User: The target is a DUF2190 family protein from a Methanosarcinales archaeon, and the binder is a 75-residue miniprotein.

Target: MIDVNTLRPSGIRRKLMMSAVHVVTTAGNYIIGHFPHGATLRGIWFVPTVALTVADEVMDIGITATGKTIIDAVTVPYTTSAIGTPVDIFQTKGTTGGLTELAAGATVWATPTGASTAGTGFFVIEYEDRNN

Starting binder: QNLFFTADIDDDLSPKAQVKNILDQLKDYAKSFSKTEKKAMLKFILKMVKRFFKDGSDDDDVDVEYFDGFKFEEQ

Folding the sequences together gives this model.
Amino acid sequence: MIDVNTLRPSGIRRKLMMSAVHVVTTAGNYIIGHFPHGATLRGIWFVPTVALTVADEVMDIGITATGKTIIDAVTVPYTTSAIGTPVDIFQTKGTTGGLTELAAGATVWATPTGASTAGTGFFVIEYEDRNN
Amino acid sequence: QNLFFTADIDDDLSPKAQVKNILDQLKDYAKSFSKTEKKAMLKFILKMVKRFFKDGSDDDDVDVEYFDGFKFEEQ
């Protein structure tokens, strides 16, 4: 006996994963997500908690430290940076980006490479969980 | 020490109920965050919910004190 309501979750099975707040003006590699059951990526956002200043930030997003297989060099503009105003960084994949299907156990990293002199924020990953 | 927060999105909820659903899931994670960081999280959630439903007022009137677990000082 199969109950359609218990087997079929309502709507699209979307989830949000929110990272810790990172200082993005410092060269470094920041873990922004971990997906024990894998995922299909649907969006990535950067949400400033201190606005960027002086220069745009440029971010690589990948599945390894310094990796850029998800997003290769997306610009986060400083001139429109505002606390709490999300920046959709998933729309620009770049030359080597575009990975959207993450294997079980994947870790997602962000690497800022730009020259902004201020800025902190957190990342939010919208994804579909493969857990049926 | 939680490195990540994960919230489930229920596409069957009204926009207001979806905001509450996400905020209820978030409140314990956000306890250690500053007032500015909590405000940024709320602003993101409102934008995300508007994106899902496409039916949103551009004048969001949701009070940032909507978080029962947050105390905000409006300046």
């Amino acid at each position: 006996m199969i109950d359609v309501n218990t087997l079929r979750p309502s709507g699209i099975r979307r989830k949000l994963m929110m990272s810790a707040v990172h200082v993005v003006t410092t060269a470094g590699n920041y873990i922004i997500g971990h997906f024990p059951h894998g995922a299909t990526l649907r969006g990535i956002w950067f949400v400033p908690t201190v606005a960027l200043t002086v220069a745009d930030e440029v971010m690589d997003i990948g599945i390894t430290a310094t990796g850029k297989t998800i997003i290769d060099a997306v610009t986060v503009p400083y001139t429109t940076s505002a606390i709490g105003t999300p920046v959709d960084i998933f729309q620009t994949k770049g030359t080597t980006g575009g990975l959207t299907e993450l294997a079980a156990g994947a870790t997602v990293w962000a690497t800022p490479t730009g020259a902004s002199t201020a800025g902190t924020g957190f990342f939010v990953i919208e994804y579909e969980d493969r857990n049926n | 020490q939680n490195l990540f927060f994960t919230a489930d999105i229920d596409d069957d909820l009204s926009p207001k109920a979806q905001v509450k659903n996400i905020l209820d899931q978030l409140k314990d994670y956000a306890k250690s965050f500053s007032k500015t960081e909590k405000k940024a999280m709320l602003k993101f959630i409102l934008k995300m919910v508007k994106r899902f439903f496409k039916d949103g007022s551009d004048d969001d009137d949701v009070d940032v004190e909507y978080f029962d677990g947050f105390k905000f000082e409006e300046q």

Where is the site?

Reply: It spans the target's Lys15 to Ser19 strand, nearby loops, and strands carrying Ile31, Trp45 and Phe122. All structures and binding effects here are computed predictions, not measurements. Each candidate is compared with the template, the best binder so far.

User: Is it true that p.Ile9Ala with p.Glu37Tyr would leave binding unaffected?

Reply: No, predicted binding drops sharply, with no reliable placement of the binder. Its loop residue Ile9 lies against target Arg14 and Leu16, and its helical Glu37 against Val21 and Thr49. Shrinking one or enlarging the other may spoil the fit.

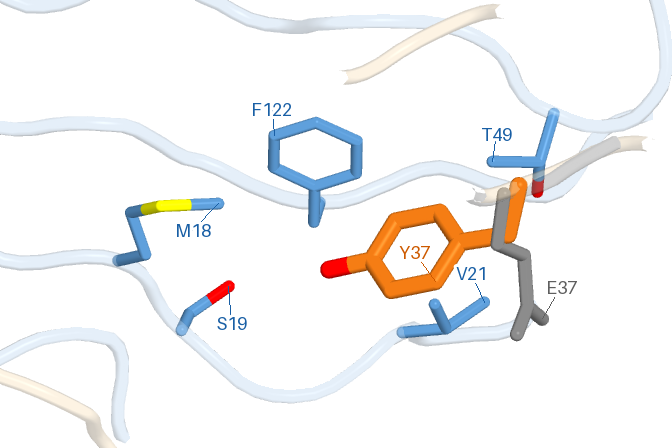
Binder p.Glu37Tyr near target Val21 and Thr49, with the old side chain gray, the new orange and the target blue. Throughout, dashed lines are the polar contacts of just the one model drawn; the text goes by what most predictions agree on, which may be fewer bonds.

User: What do p.Asp8Gln and p.Ala40Arg do to affinity?

Reply: They reduce predicted affinity and leave the pose uncertain. Neutral glutamine cannot keep Asp8's salt bridge to target Lys15, and arginine may be too long where Ala40 grazes target Val47 and Phe122.

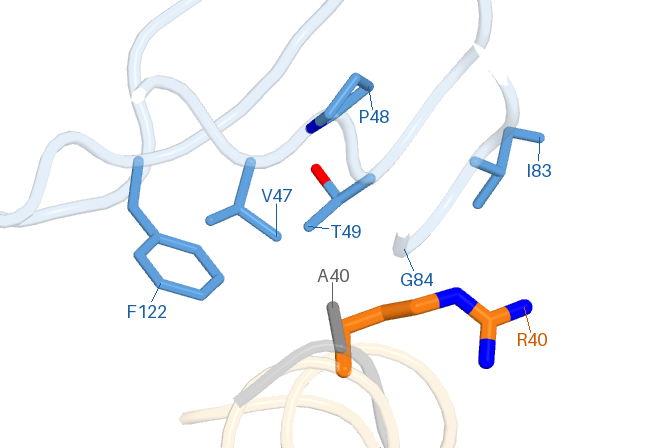
Binder p.Ala40Arg near target Val47, Thr49 and Phe122.

User: Which direction does affinity move with p.Phe5Met and p.Gly69Glu?

Reply: Upward in the prediction, making this the template. Binder position 5 keeps its backbone hydrogen bond to target Met18 but loses its packing there, while binder Ile22 gains contact with target Leu16. Position 69 has no steady contact either way, and the gain has no clear explanation.

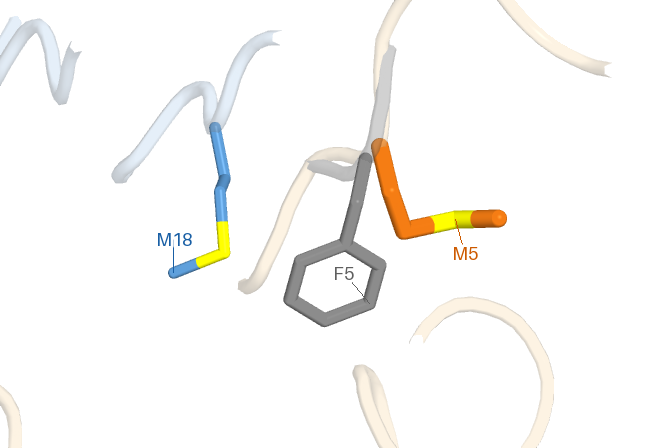
Binder p.Phe5Met beside target Met18.

User: How does binding shift, if at all, with p.Phe4Trp and p.Glu37Tyr?

Reply: It is predicted to shift downward. On the binder's first strand, tryptophan keeps target Met17, Ile31 and His34 but loses Gly33. Tyr37 adds target Phe122, yet binder Phe33 loses Val21. The larger rings may displace useful contacts.

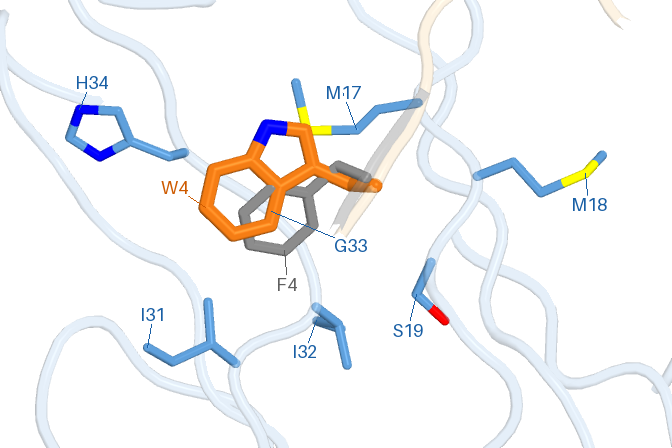
Binder p.Phe4Trp near target Met17, Ile31, Gly33 and His34.

User: Any binding penalty from p.Glu37Asp with p.Lys43Leu?

Reply: Yes, a predicted penalty. The shorter aspartate keeps target Thr49 but no longer reaches Val21. Leucine still touches target Gly84 but lacks the amine that hydrogen-bonds to Thr85.

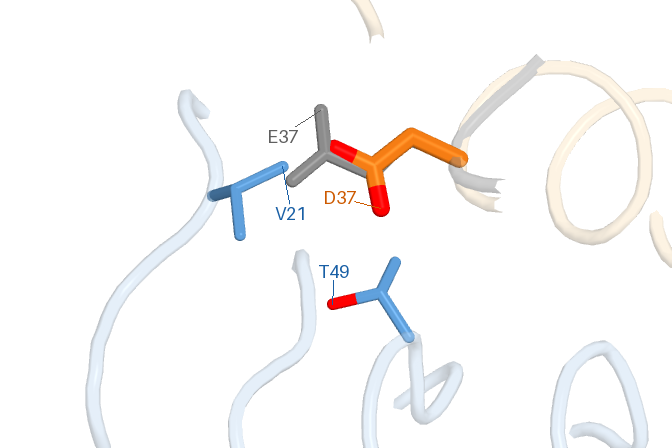
Binder p.Glu37Asp near target Val21 and Thr49.

User: Would p.Thr6Ser with p.Asp12Tyr leave binding unaffected?

Reply: Yes, essentially unaffected in the model. Serine meets target Met17 as threonine does, so the methyl seems dispensable. In the binder's loop, Tyr12 only brushes target Ser10, where aspartate has no steady contact.

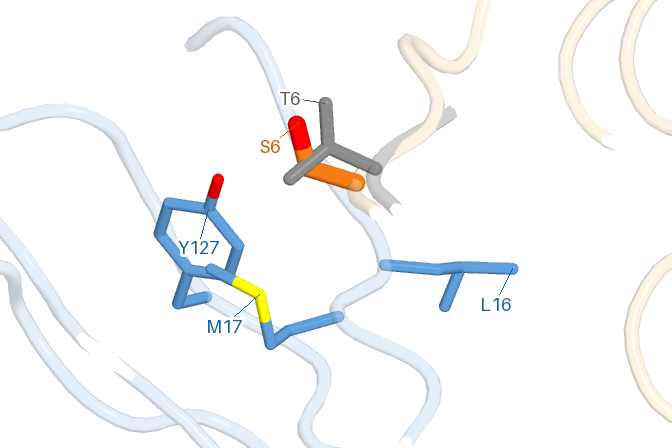
Binder p.Thr6Ser near target Leu16, Met17 and Tyr127.

User: What do p.Ala7Arg and p.Ala40Val do to affinity?

Reply: They greatly reduce predicted affinity, and no dependable pose emerges. Binder Ala7 pairs its backbone with target Leu16, and Ala40 sits just above Val47 and Phe122. A long, charged arginine or a branched valine could crowd these spots.

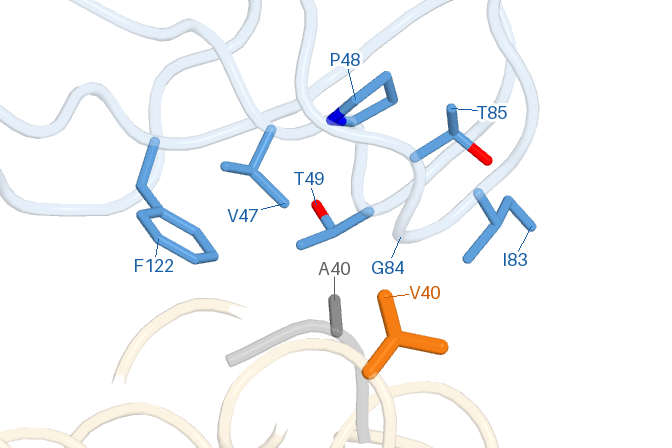
Binder p.Ala40Val near target Val47, Gly84 and Phe122.

User: Which way does affinity move with p.Phe44His and p.Phe52Leu?

Reply: Downward, by prediction. Histidine keeps Phe44's contacts with target Trp45, Val47, Pro86 and Val124, but its polar ring probably suits that greasy patch less. Leu52 only skims target Arg14 and Glu126, which phenylalanine rests against.

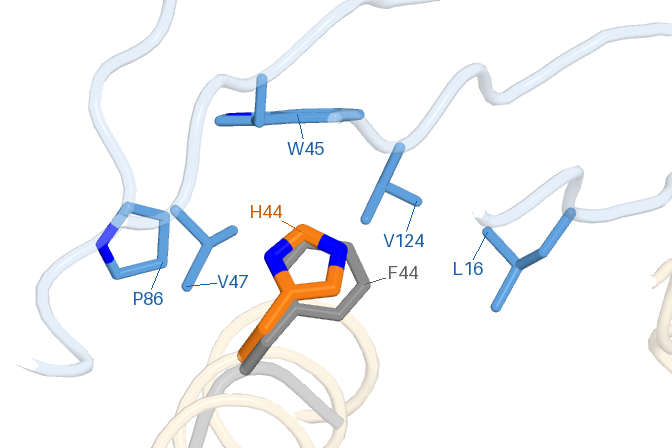
Binder p.Phe44His among target Trp45, Val47, Pro86 and Val124.

User: How does binding shift with p.Thr36Ile and p.Met41Tyr?

Reply: Modelled binding shifts downward. Binder position 36 still meets target Ile83. Tyr41 keeps target Met18, adds Phe122 and hydrogen-bonds to the Ser19 backbone. These gains don't explain the decline, though binder Phe33 again loses target Val21.

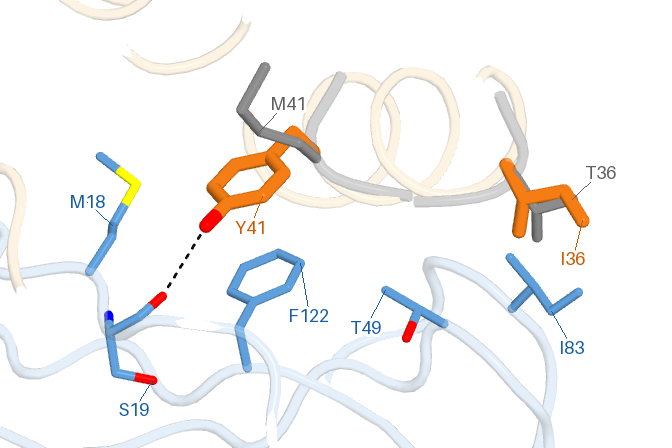
Binder p.Met41Tyr and p.Thr36Ile near target Met18, Ser19, Ile83 and Phe122.

User: Any penalty from p.Asp8Glu with p.Ile22Thr?

Reply: Yes, predicted binding weakens. Glutamate preserves the salt bridge to target Lys15. On the binder's first helix, the smaller, polar Thr22 loses target Leu16, and nearby Leu26 loses Met18. Thinner hydrophobic cover is a plausible cause.

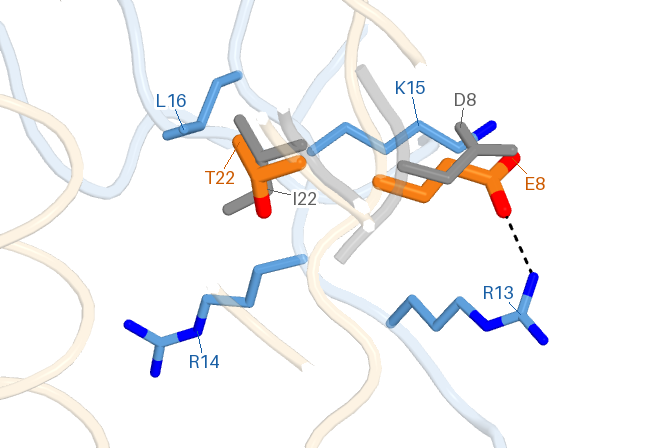
Binder p.Asp8Glu and p.Ile22Thr near target Lys15 and Leu16.

User: Is it true that p.Tyr29Trp with p.Met48Val would leave binding unaffected?

Reply: Yes, the prediction is about the same. Trp29 gives up tyrosine's hydrogen bonds to the backbone of target Ser19 and Ala20, but lies against Met18 and Ser19. Val48 hardly reaches target Leu16 and Trp45, which methionine covers. The replacements may be harmless or may offset each other.

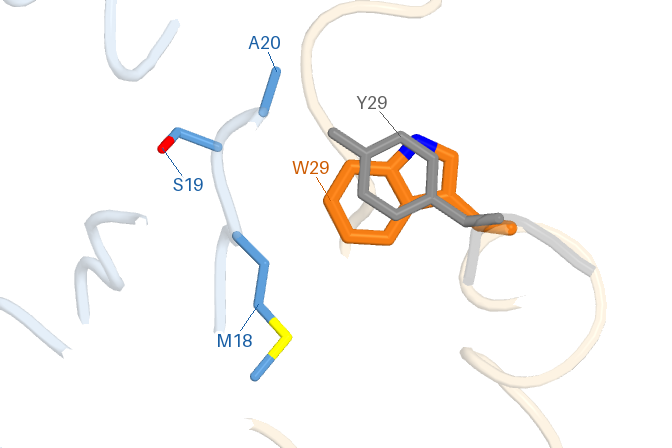
Binder p.Tyr29Trp beside target Met18, Ser19 and Ala20.

User: What do p.Ile9Val and p.Met48Phe do to affinity?

Reply: They raise predicted affinity, and this becomes the template. Valine retains isoleucine's backbone bond to target Arg14 and its packing from Arg14 to Leu16. Phe48 keeps target Leu16 and Trp45 and reaches Glu126, which binder Phe52 releases. The ring may fill this surface better, though neither replacement is tested alone.

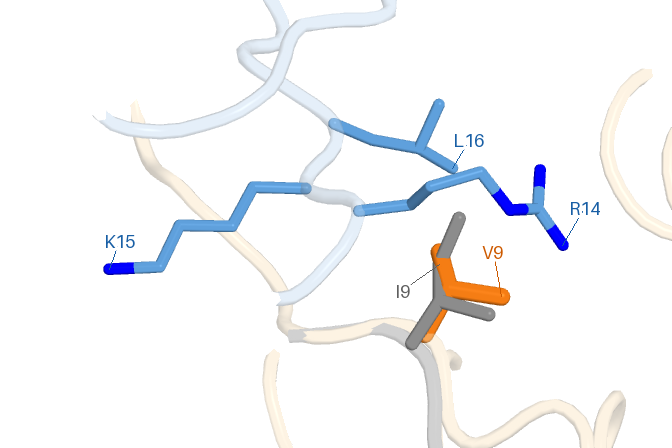
Binder p.Ile9Val beside target Arg14, Lys15 and Leu16.

User: Which direction does affinity move with p.Glu37Ser and p.Phe52Trp?

Reply: Nowhere; the prediction stays roughly put. Serine has only faint contact with target Val21 and Thr49, so glutamate's packing there appears nonessential. Trp52 rests on target Arg14 as phenylalanine does.

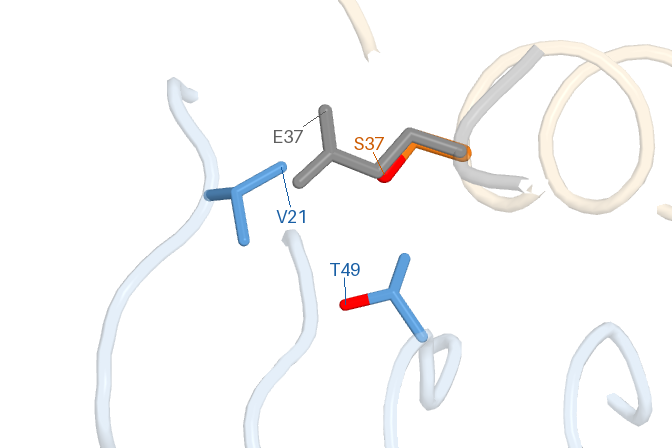
Binder p.Glu37Ser near target Val21 and Thr49.

User: How does binding shift with p.Phe4Lys and p.Val9Asp?

Reply: It shifts downward in the model, and the binder changes pose. Both positions lose steady contact, and backbone pairing with target Arg14, Met18 and Ala20 disappears. Charges at these two hydrophobic anchors probably unseat the strand.

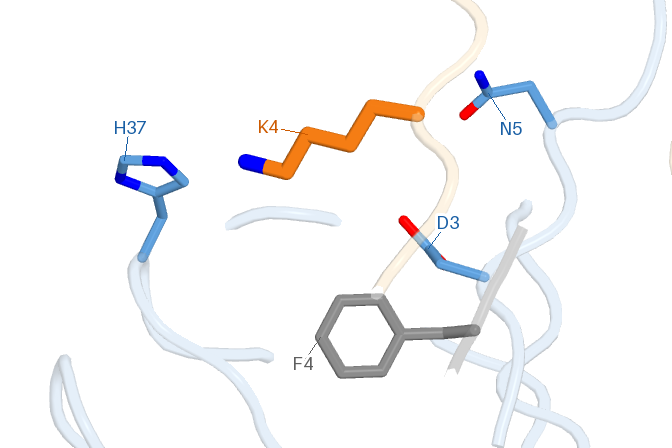
Binder p.Phe4Lys, with the old binder overlaid on the new pose, near target Asp3, Asn5 and His37.

User: Any penalty from p.Ala7Phe with p.Ala40Ser?

Reply: Yes, a computed penalty. Phe7 keeps the backbone bond to target Leu16 and adds packing with Leu16 and Met18, while Ser40 presses on target Phe122. However, binder Ile22 loses Leu16 and binder Thr36 loses target Ile83, suggesting the added bulk pushes neighbours away.

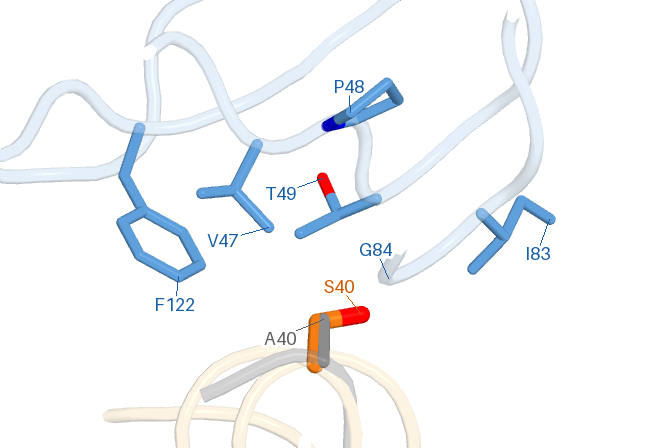
Binder p.Ala40Ser near target Val47, Ile83 and Phe122.

User: Would p.Gln1Gly with p.Tyr29Phe leave binding unaffected?

Reply: No, predicted binding rises, so both enter the template. Binder position 1 has no steady contact before or after. Without the hydroxyl, Phe29 trades hydrogen bonds to target Ser19 and Ala20 for packing against Met18 and Ser19, and binder Thr6 gains a hydrogen bond to target Tyr127. Phenylalanine may fit more snugly than tryptophan, but its share of the gain is unknown.

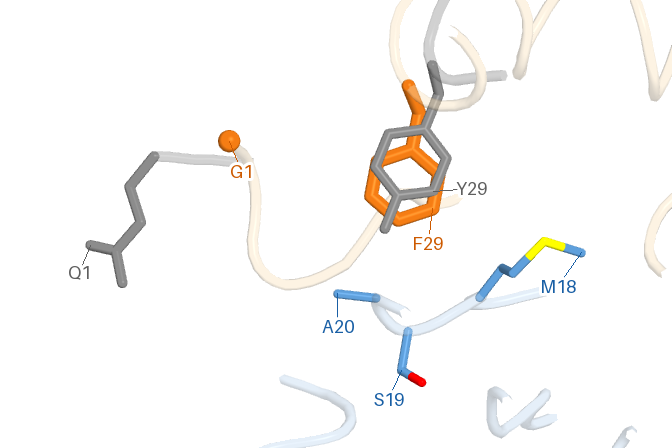
Binder p.Tyr29Phe and p.Gln1Gly, with target Met18, Ser19 and Ala20.

User: Which design comes out best?

Reply: This last template, with a confidently modelled interface and far better predicted binding than the start. It carries p.Gln1Gly, p.Phe5Met, p.Ile9Val, p.Tyr29Phe, p.Met48Phe and p.Gly69Glu.

Final binder: GNLFMTADVDDDLSPKAQVKNILDQLKDFAKSFSKTEKKAMLKFILKFVKRFFKDGSDDDDVDVEYFDEFKFEEQ

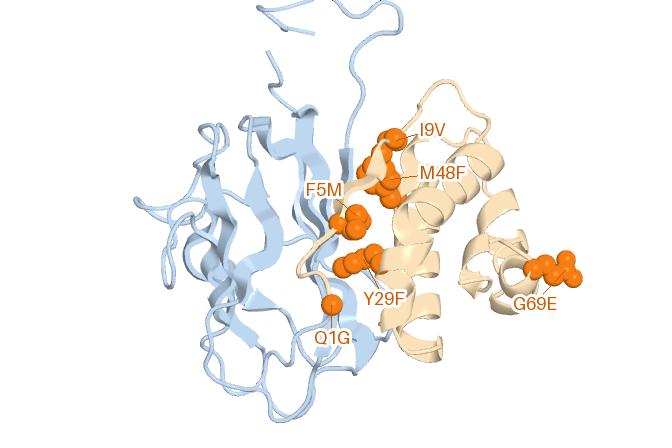
The final complex, with the target pale blue, the binder pale orange and the changed side chains as orange spheres.

User: What does this target want from a binder?

Reply: Every candidate pairs two replacements, so single-position lessons are inferences. The predictions favor binder residues 3 to 9 pairing their backbone with the target's Arg14 to Ala20 stretch, anchored by Phe4 and a branched hydrophobic residue at 9, with an acid at 8 near target Lys15.

From the binder's helices, they favor hydrophobic cover: Ile22 on target Leu16, Phe29 and Met41 on Met18, Phe44 and Phe48 around Trp45, and an aromatic at 52 against Arg14.

They disfavor charges at binder positions 4 and 9, polar residues at 22 and 44, larger rings at 4, 37 and 41, and anything bigger than alanine at 7 and 40.